# Reading a minibinder interface on a VOC domain protein

The surface this binder covers is a patch of beta strands bordered by loops. The strands offer a tryptophan, a methionine and a glutamate. One loop presents backbone groups for hydrogen bonding, while another sets aromatic and aliphatic side chains beside an aspartate. The target is a VOC domain-containing protein, and the binder is a helical minibinder of 84 residues.

Target sequence: MLTATRTTTMLPVEDPERAGRFYADMLGLKPVATNPDGTRVFALGQGDALGLMPAEKGAQTGHTVLSFEVPDLEGEIRELEGRGVRFDDYDLPDFKTTNHIAVMGTERAAWFHDTEGNILCLHELSDSEV

Starting binder: SSFVDEVARAVNEDSKLLRDMLRYFERVSDPEDVRFVRELGKDPELLKEFLEELMVLYKPFGPRNDRMFKKLSKRIVKRFQKRL

Predicted complex (target, then binder):
């Protein structure tokens, strides 16, 4: 059973050096290793890890591949924007972001992408929300 | 699948992203909604507009949140049903 195992999320990257700078400098993740295959490994919370795996151009899926649960969504957005992260906004009759944030029942979320085109998300679970 | 090929042909587009989104939509959506999208193929410009709105949902919700994608995509289907 895998219910108590640590995980490594693997994301494809065309340029591991460029991607590594994004995750370290823009997102503040700590680099912990480079594997023999060139995968750059970063620490995530709770002992999990993120692997930036070298891949051919165009290996990205075009949808959200990783979401970070954060305690203060507005604060985190402000911090990441201050470091140069650009948030992806949506403006559809049935789905809109306001100040980068979409409200979805008990969850609020914001989206951005890394230098490689991998789509990432921040989400916040509301303690007393609607 | 014949749905994916049909829709891609109707809008004259053959990208990996579009095909992946259409496969996902076919898998998670009710059969009547899939049938409706096939009928939209009779009006390629309206189908393009529908697919653009569907793609907006796919990027944040795709395989990450099937429930939200299905819920919101059904709202789009209902809106476009009034236009066909």
């Amino acid at each position: 059973m895998l219910t108590a195992t640590r995980t490594t999320t693997m994301l494809p990257v065309e340029d591991p050096e460029r991607a590594g700078r994004f995750y370290a400098d823009m997102l503040g993740l700590k680099p912990v290793a480079t594997n023999p295959d060139g995968t750059r490994v970063f620490a995530l919370g709770q002992g999990d890890a993120l692997g930036l795996m070298p891949a051919e151009k165009g290996a990205q899926t075009g949808h959200t591949v990783l979401s970070f649960e954060v305690p203060d969504l507005e604060g985190e957005i402000r911090e990441l924007e201050g470091r140069g992260v650009r948030f992806d906004d949506y403006d559809l009759p049935d789905f809109k972001t306001t100040n980068h944030i979409a409200v979805m029942g008990t969850e609020r979320a914001a989206w951005f992408h890394d230098t490689e085109g991998n789509i990432l998300c921040l989400h916040e679970l509301s303690d007393s929300e609607v | 699948s014949s749905f994916v090929d049909e829709v891609a042909r109707a809008v004259n587009e053959d990208s990996k992203l579009l095909r992946d989104m259409l496969r996902y939509f076919e898998r998670v959506s009710d059969p009547e909604d899939v049938r409706f999208v096939r009928e939209l193929g009779k009006d390629p410009e309206l189908l393009k507009e529908f697919l653009e709105e569907l793609m907006v949902l796919y990027k944040p919700f795709g395989p990450r949140n099937d429930r939200m994608f299905k819920k919101l995509s059904k709202r789009i289907v209902k809106r476009f049903q009034k236009r066909l």

Everything said here about binding, structures and outcomes alike, comes from computed models rather than measurements.

The binder's fourth helix lies across the target from H63 and T64 to Y90, L92, F95 and W111. A short loop leads into helix 5, which meets target M104 and D94. Each mutant is compared with the parent, the best design so far, and its substitutions are carried forward only if it becomes the new parent.

## 1. L17->R

Q: Binder L17, in helix 2, rests against target G62. What does L17->R do?

A: The calculation disfavors it and cannot place the binder reliably. A long, charged side chain may be a poor substitute for leucine against a glycine backbone.

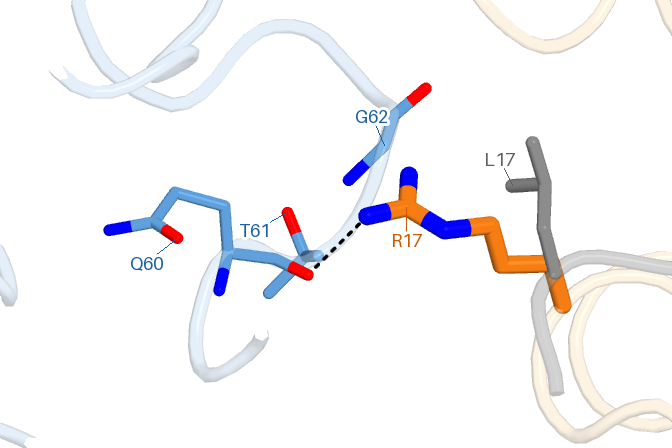
L17->R near target Q60, T61 and G62, with the old side chain gray, the new one orange and target residues blue. Each close-up shows one of several predicted models, with close polar atoms joined by dashes; the text goes by what most predictions agree on, which may be fewer bonds.

## 2. L17->K and V56->N

Q: Binder L17 touches target G62, and V56 in helix 4 meets target Y90 and L92. How do L17->K and V56->N fare together?

A: This mutant is disfavored, and its docking is uncertain. Both substitutions make a nonpolar contact residue polar, so either could be responsible.

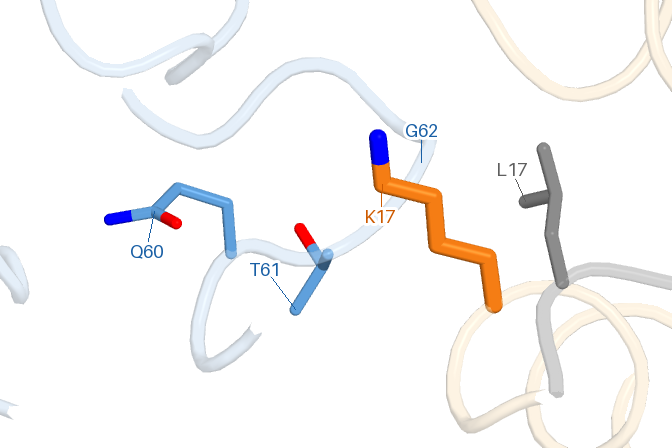
L17->K beside target Q60, T61 and G62.

## 3. K59->I

Q: In helix 4, binder K59 hydrogen-bonds to target T64 through its backbone and leans on target I119. What comes of K59->I?

A: Isoleucine is disfavored, with no dependable model of the complex. Branching close to the backbone might disturb the bonds to target T64.

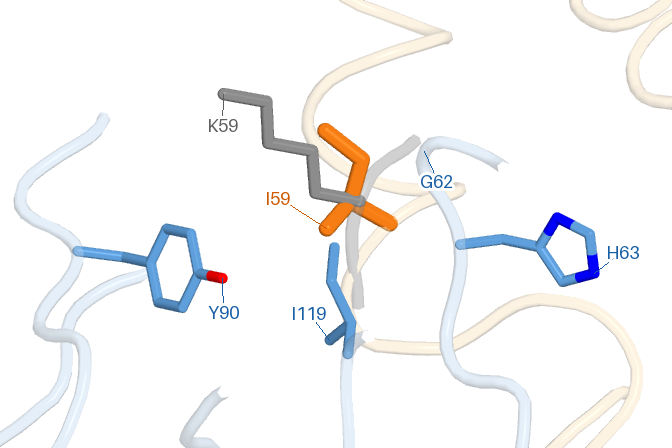
K59->I among target G62, H63, Y90 and I119.

## 4. E53->M, K59->R and L72->D

Q: Binder E53 (helix 4) touches target L92, K59 meets target T64 and I119, and L72 (helix 5) lies against target F95. What happens with E53->M, K59->R and L72->D?

A: The calculation disfavors the trio and leaves its placement unresolved. Aspartate beside a phenyl ring is a plausible cost, though no substitution is tested separately.

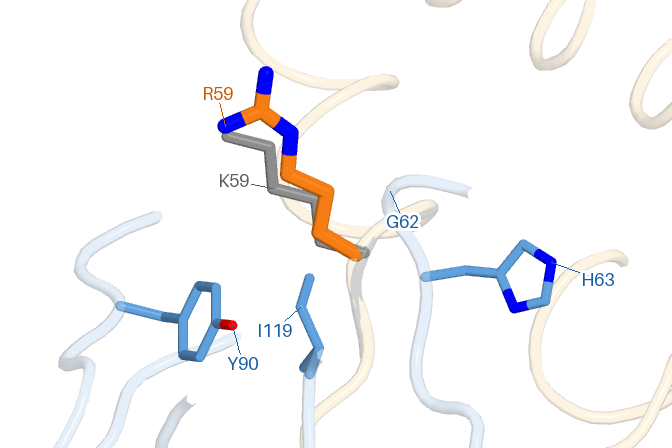
K59->R, overlaid on the parent's pose, with target G62, H63, Y90 and I119.

## 5. K59->L

Q: Binder K59 sits against target T64 and I119. How does K59->L, which branches farther from the backbone than isoleucine, compare with the parent?

A: Leucine is disfavored too, and no trustworthy arrangement emerges. Branching near the backbone cannot explain both results, so the position may prefer an unbranched stem or a polar tip.

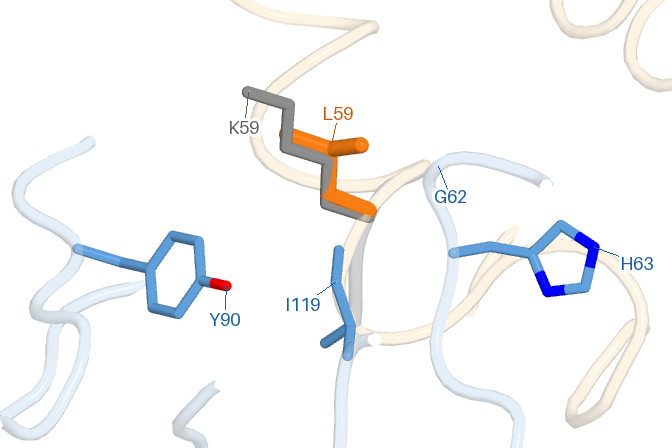
K59->L, superimposed on the parent's pose, near target G62, H63, Y90 and I119.

## 6. I76->Y

Q: Binder I76, in helix 5, only grazes target D94. What is the effect of I76->Y?

A: The parent is favored over this mutant. Tyrosine might crowd the target loop or the binder's own helices, but the model is too uncertain to show a cause.

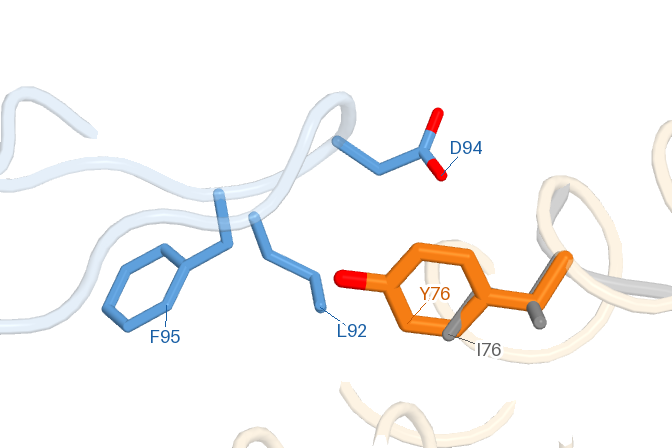
I76->Y, laid onto the parent's pose, with target L92, D94 and F95.

## 7. V56->W, L57->I and L72->K

Q: Between them, binder V56, L57 and L72 cover target Y90, L92 and F95. What follows from V56->W, L57->I and L72->K?

A: The combination is disfavored and yields no reliable contacts. Bulk, branching and charge all change over one hydrophobic patch, and any of them could spoil the fit.

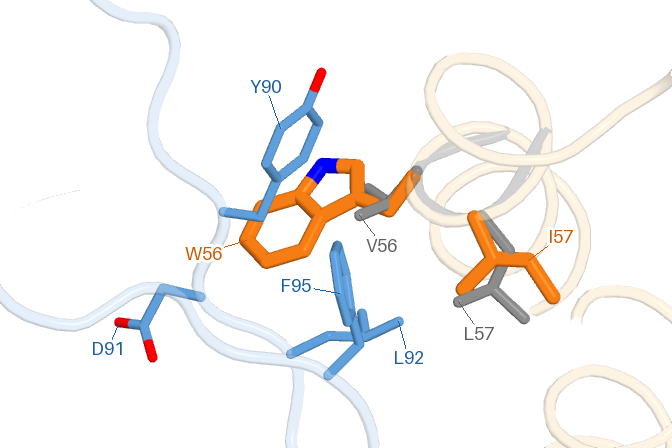
V56->W and L57->I, overlaid on the parent's pose, near target Y90, L92 and F95.

## 8. L17->K, V56->L and L72->G

Q: Binder L17 meets target G62, V56 meets target Y90 and L92, and L72 meets target F95. What about L17->K, V56->L and L72->G?

A: The calculation disfavors this mutant without settling on a binding mode. Glycine removes a side chain and may loosen helix 5, although the other substitutions could matter as much.

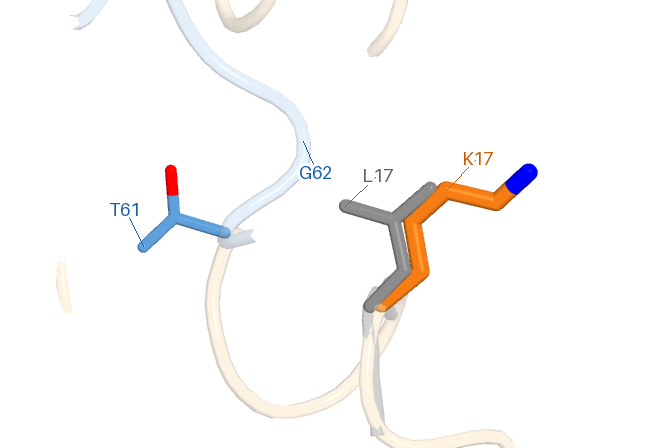
L17->K, superimposed on the parent's pose, beside target T61 and G62.

## 9. P63->S

Q: Binder P63, in the loop after helix 4, contacts target H63. How does P63->S fare?

A: The result is essentially unchanged, so the parent stays. Serine still meets target H63, while binder L17 loses its contact with target G62. The proline ring appears dispensable.

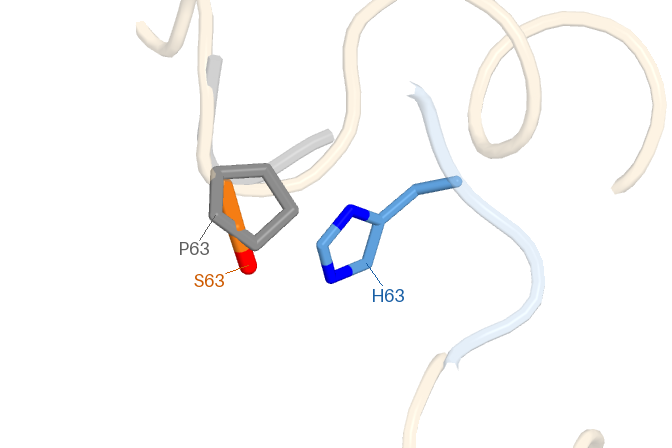
P63->S next to target H63.

## 10. R64->Q

Q: In the same binder loop, R64 touches target T64 and forms a salt bridge with target E107. What does R64->Q bring?

A: Glutamine is favored by the calculation, and this mutant becomes the parent. The salt bridge gives way to a hydrogen bond with the backbone of target T64. A shorter, neutral amide may be easier to accommodate here than arginine's charged head.

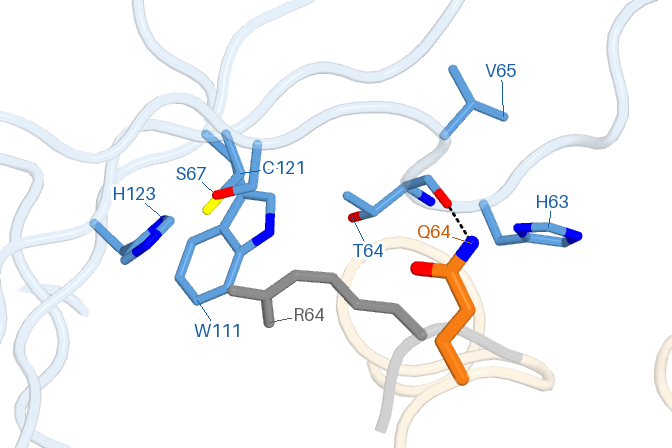
R64->Q with nearby target residues, including T64, S67, W111 and H123.

## 11. Y58->K, P60->Y and L72->I

Q: In helix 4, binder Y58 touches target H63, while P60 bonds through its backbone to target T64 and nestles against target Y90, F95 and W111. Binder L72 also meets target F95. Where do Y58->K, P60->Y and L72->I lead?

A: This set is disfavored. Binder Y60 keeps the aromatic contacts but loses the hydrogen bond, K58 hardly reaches target H63, and I72 meets target D94 instead. Binder V56 gains target F95 as L57 loses target L92. Tyrosine may be too bulky, but its effect is not isolated.

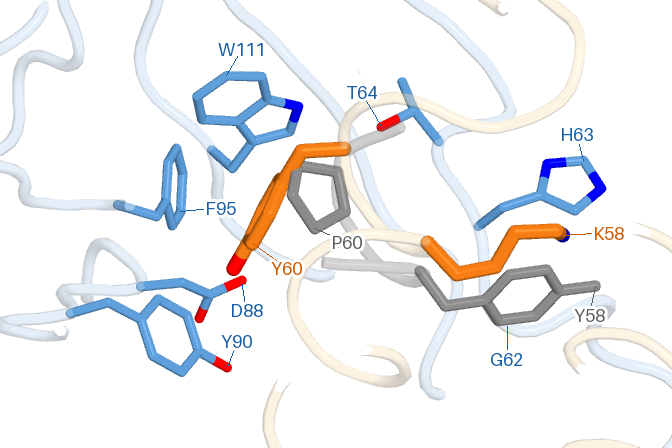
P60->Y and Y58->K with target H63, T64, Y90, F95 and W111.

## 12. P63->G and R75->K

Q: Binder P63 contacts target H63, and R75 in helix 5 lies against target D94. How do P63->G and R75->K turn out?

A: The calculation favors the pair, and both are carried forward. Binder K75 still touches target D94, while G63 makes no lasting contact. However, the backbone of binder G62 now hydrogen-bonds to target H63, and binder Q64 settles against target T64. Glycine may let the loop adjust, though lysine could also contribute.

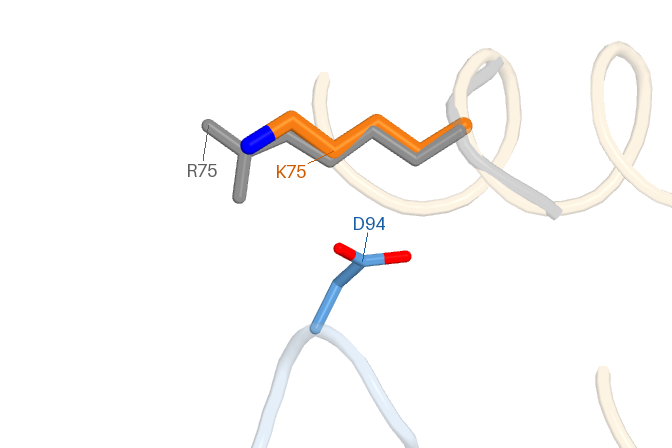
R75->K beside target D94.

## 13. K59->Q, P60->L and F61->M

Q: Binder K59 and P60 both bond to target T64, with K59 also touching target I119 and P60 target Y90, F95 and W111. Binder F61 ends helix 4 against target F95, M104 and W111. What results from K59->Q, P60->L and F61->M?

A: The mutant is favored, and all three substitutions enter the parent. The bonds to target T64 persist. Binder Q59 trades target I119 for target G62, hydrogen-bonding to its backbone. Binder L60 keeps the aromatic contacts and adds a backbone bond to target W111, which M61 no longer touches.

Elsewhere, binder E53 and L57 leave target L92, Y58 leaves target H63, and I76 reaches target D94. Binder E53 also approaches that like-charged aspartate. The new hydrogen bonds may outweigh the costs.

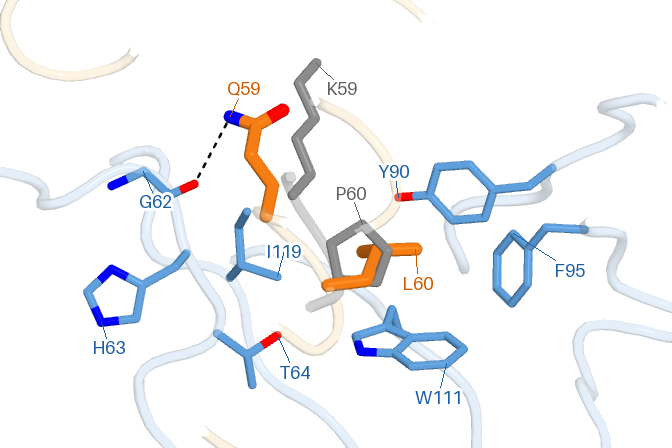
P60->L and K59->Q among target G62, T64, Y90, F95 and W111.

## 14. Q59->K and L60->P

Q: Binder Q59 holds target G62 and T64, while L60 bonds to target T64 and W111 amid the aromatic rings. What if Q59->K and L60->P restore the earlier residues beside binder M61?

A: The calculation strongly disfavors this, and the binder's position becomes uncertain. Methionine alone therefore seems unlikely to explain the previous gain.

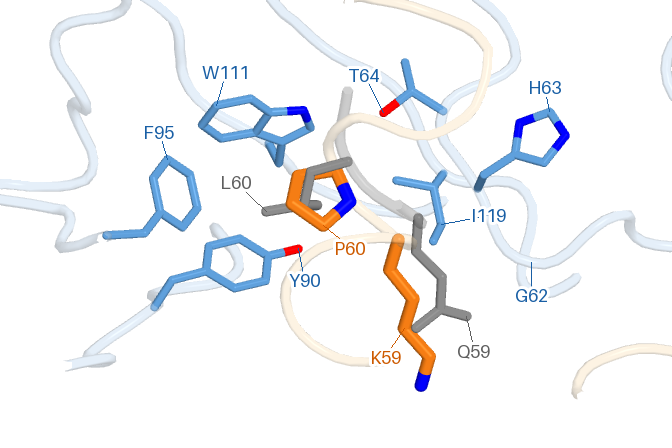
L60->P and Q59->K near target G62, T64, Y90, F95 and W111.

## 15. L60->P

Q: Binder L60 sits against target Y90, F95 and W111. What does L60->P do alone?

A: Proline is disfavored by a wide margin. It keeps leucine's partners and backbone bonds, so its own contacts do not explain the drop. Next door, binder Q59 loses target G62 and moves against target I119, while E53 regains target L92 and Y58 regains target H63. With binder Q59 and M61 present, leucine may allow a better shape at the helix end.

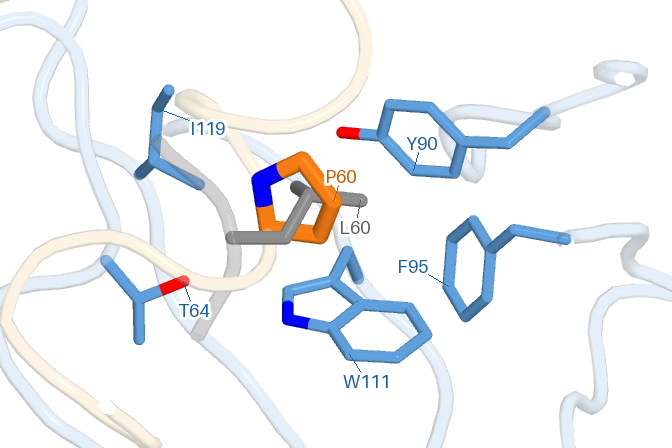
L60->P with target T64, Y90, F95, W111 and I119.

## 16. N65->Y

Q: Binder N65, in the loop, only brushes target M104 and E107. What changes with N65->Y?

A: Tyrosine is favored by the calculation and is kept. It lies against target M104, E107, A109 and W111 and hydrogen-bonds to that glutamate. Binder Q64 gains a hydrogen bond to target S67, and L72 contacts target F95 again. The ring probably covers strand surface that asparagine cannot reach.

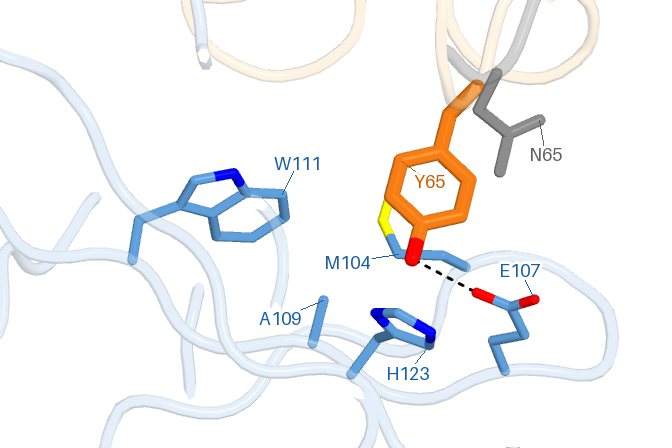
N65->Y beside target M104, E107, A109, W111 and H123.

## The resulting design

Mutant 16 is the best overall, strongly favored over the start and with a confidently predicted interface. It carries K59->Q, P60->L, F61->M, P63->G, R64->Q, N65->Y and R75->K.

Final binder: SSFVDEVARAVNEDSKLLRDMLRYFERVSDPEDVRFVRELGKDPELLKEFLEELMVLYQLMGGQYDRMFKKLSKKIVKRFQKRL

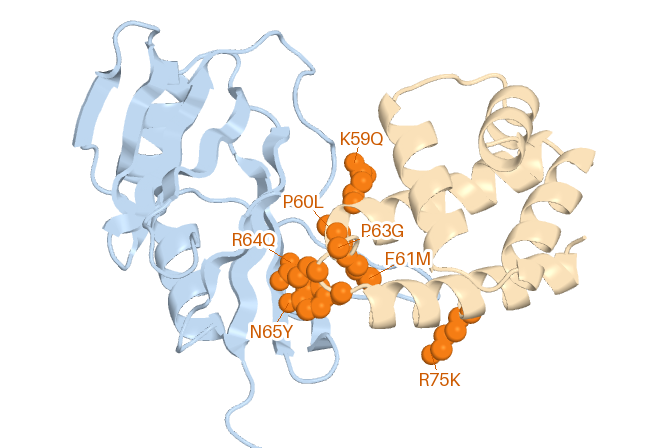
The whole final complex, with the target pale blue, the binder pale orange and side chains that differ from the start as orange spheres.

## What this target wants from a binder

The predictions favor an interface centered on the end of helix 4 and the following loop. At binder position 60, they prefer leucine against target Y90, F95 and W111, at least when Q59 and M61 flank it. They favor tyrosine at binder 65 to cover the strands and neutral glutamine at 64 for hydrogen bonding. Glutamine at 59 and glycine at 63 accompany extra bonds to the target loop from G62 to T64, though each is favored only as part of a group.

Around this center, the favored models keep nonpolar side chains at binder 56, 57, 61, 68 and 72, facing target Y90, L92, F95 and M104. Binder L17 rests on target G62, and the positive K75 and R79 sit by target D94.

The predictions argue against arginine at binder 17, leucine or isoleucine at 59, tyrosine at 76, and proline between Q59 and M61. Polar or charged replacements at binder 56 and 72 also look risky, although that evidence comes only from combined substitutions.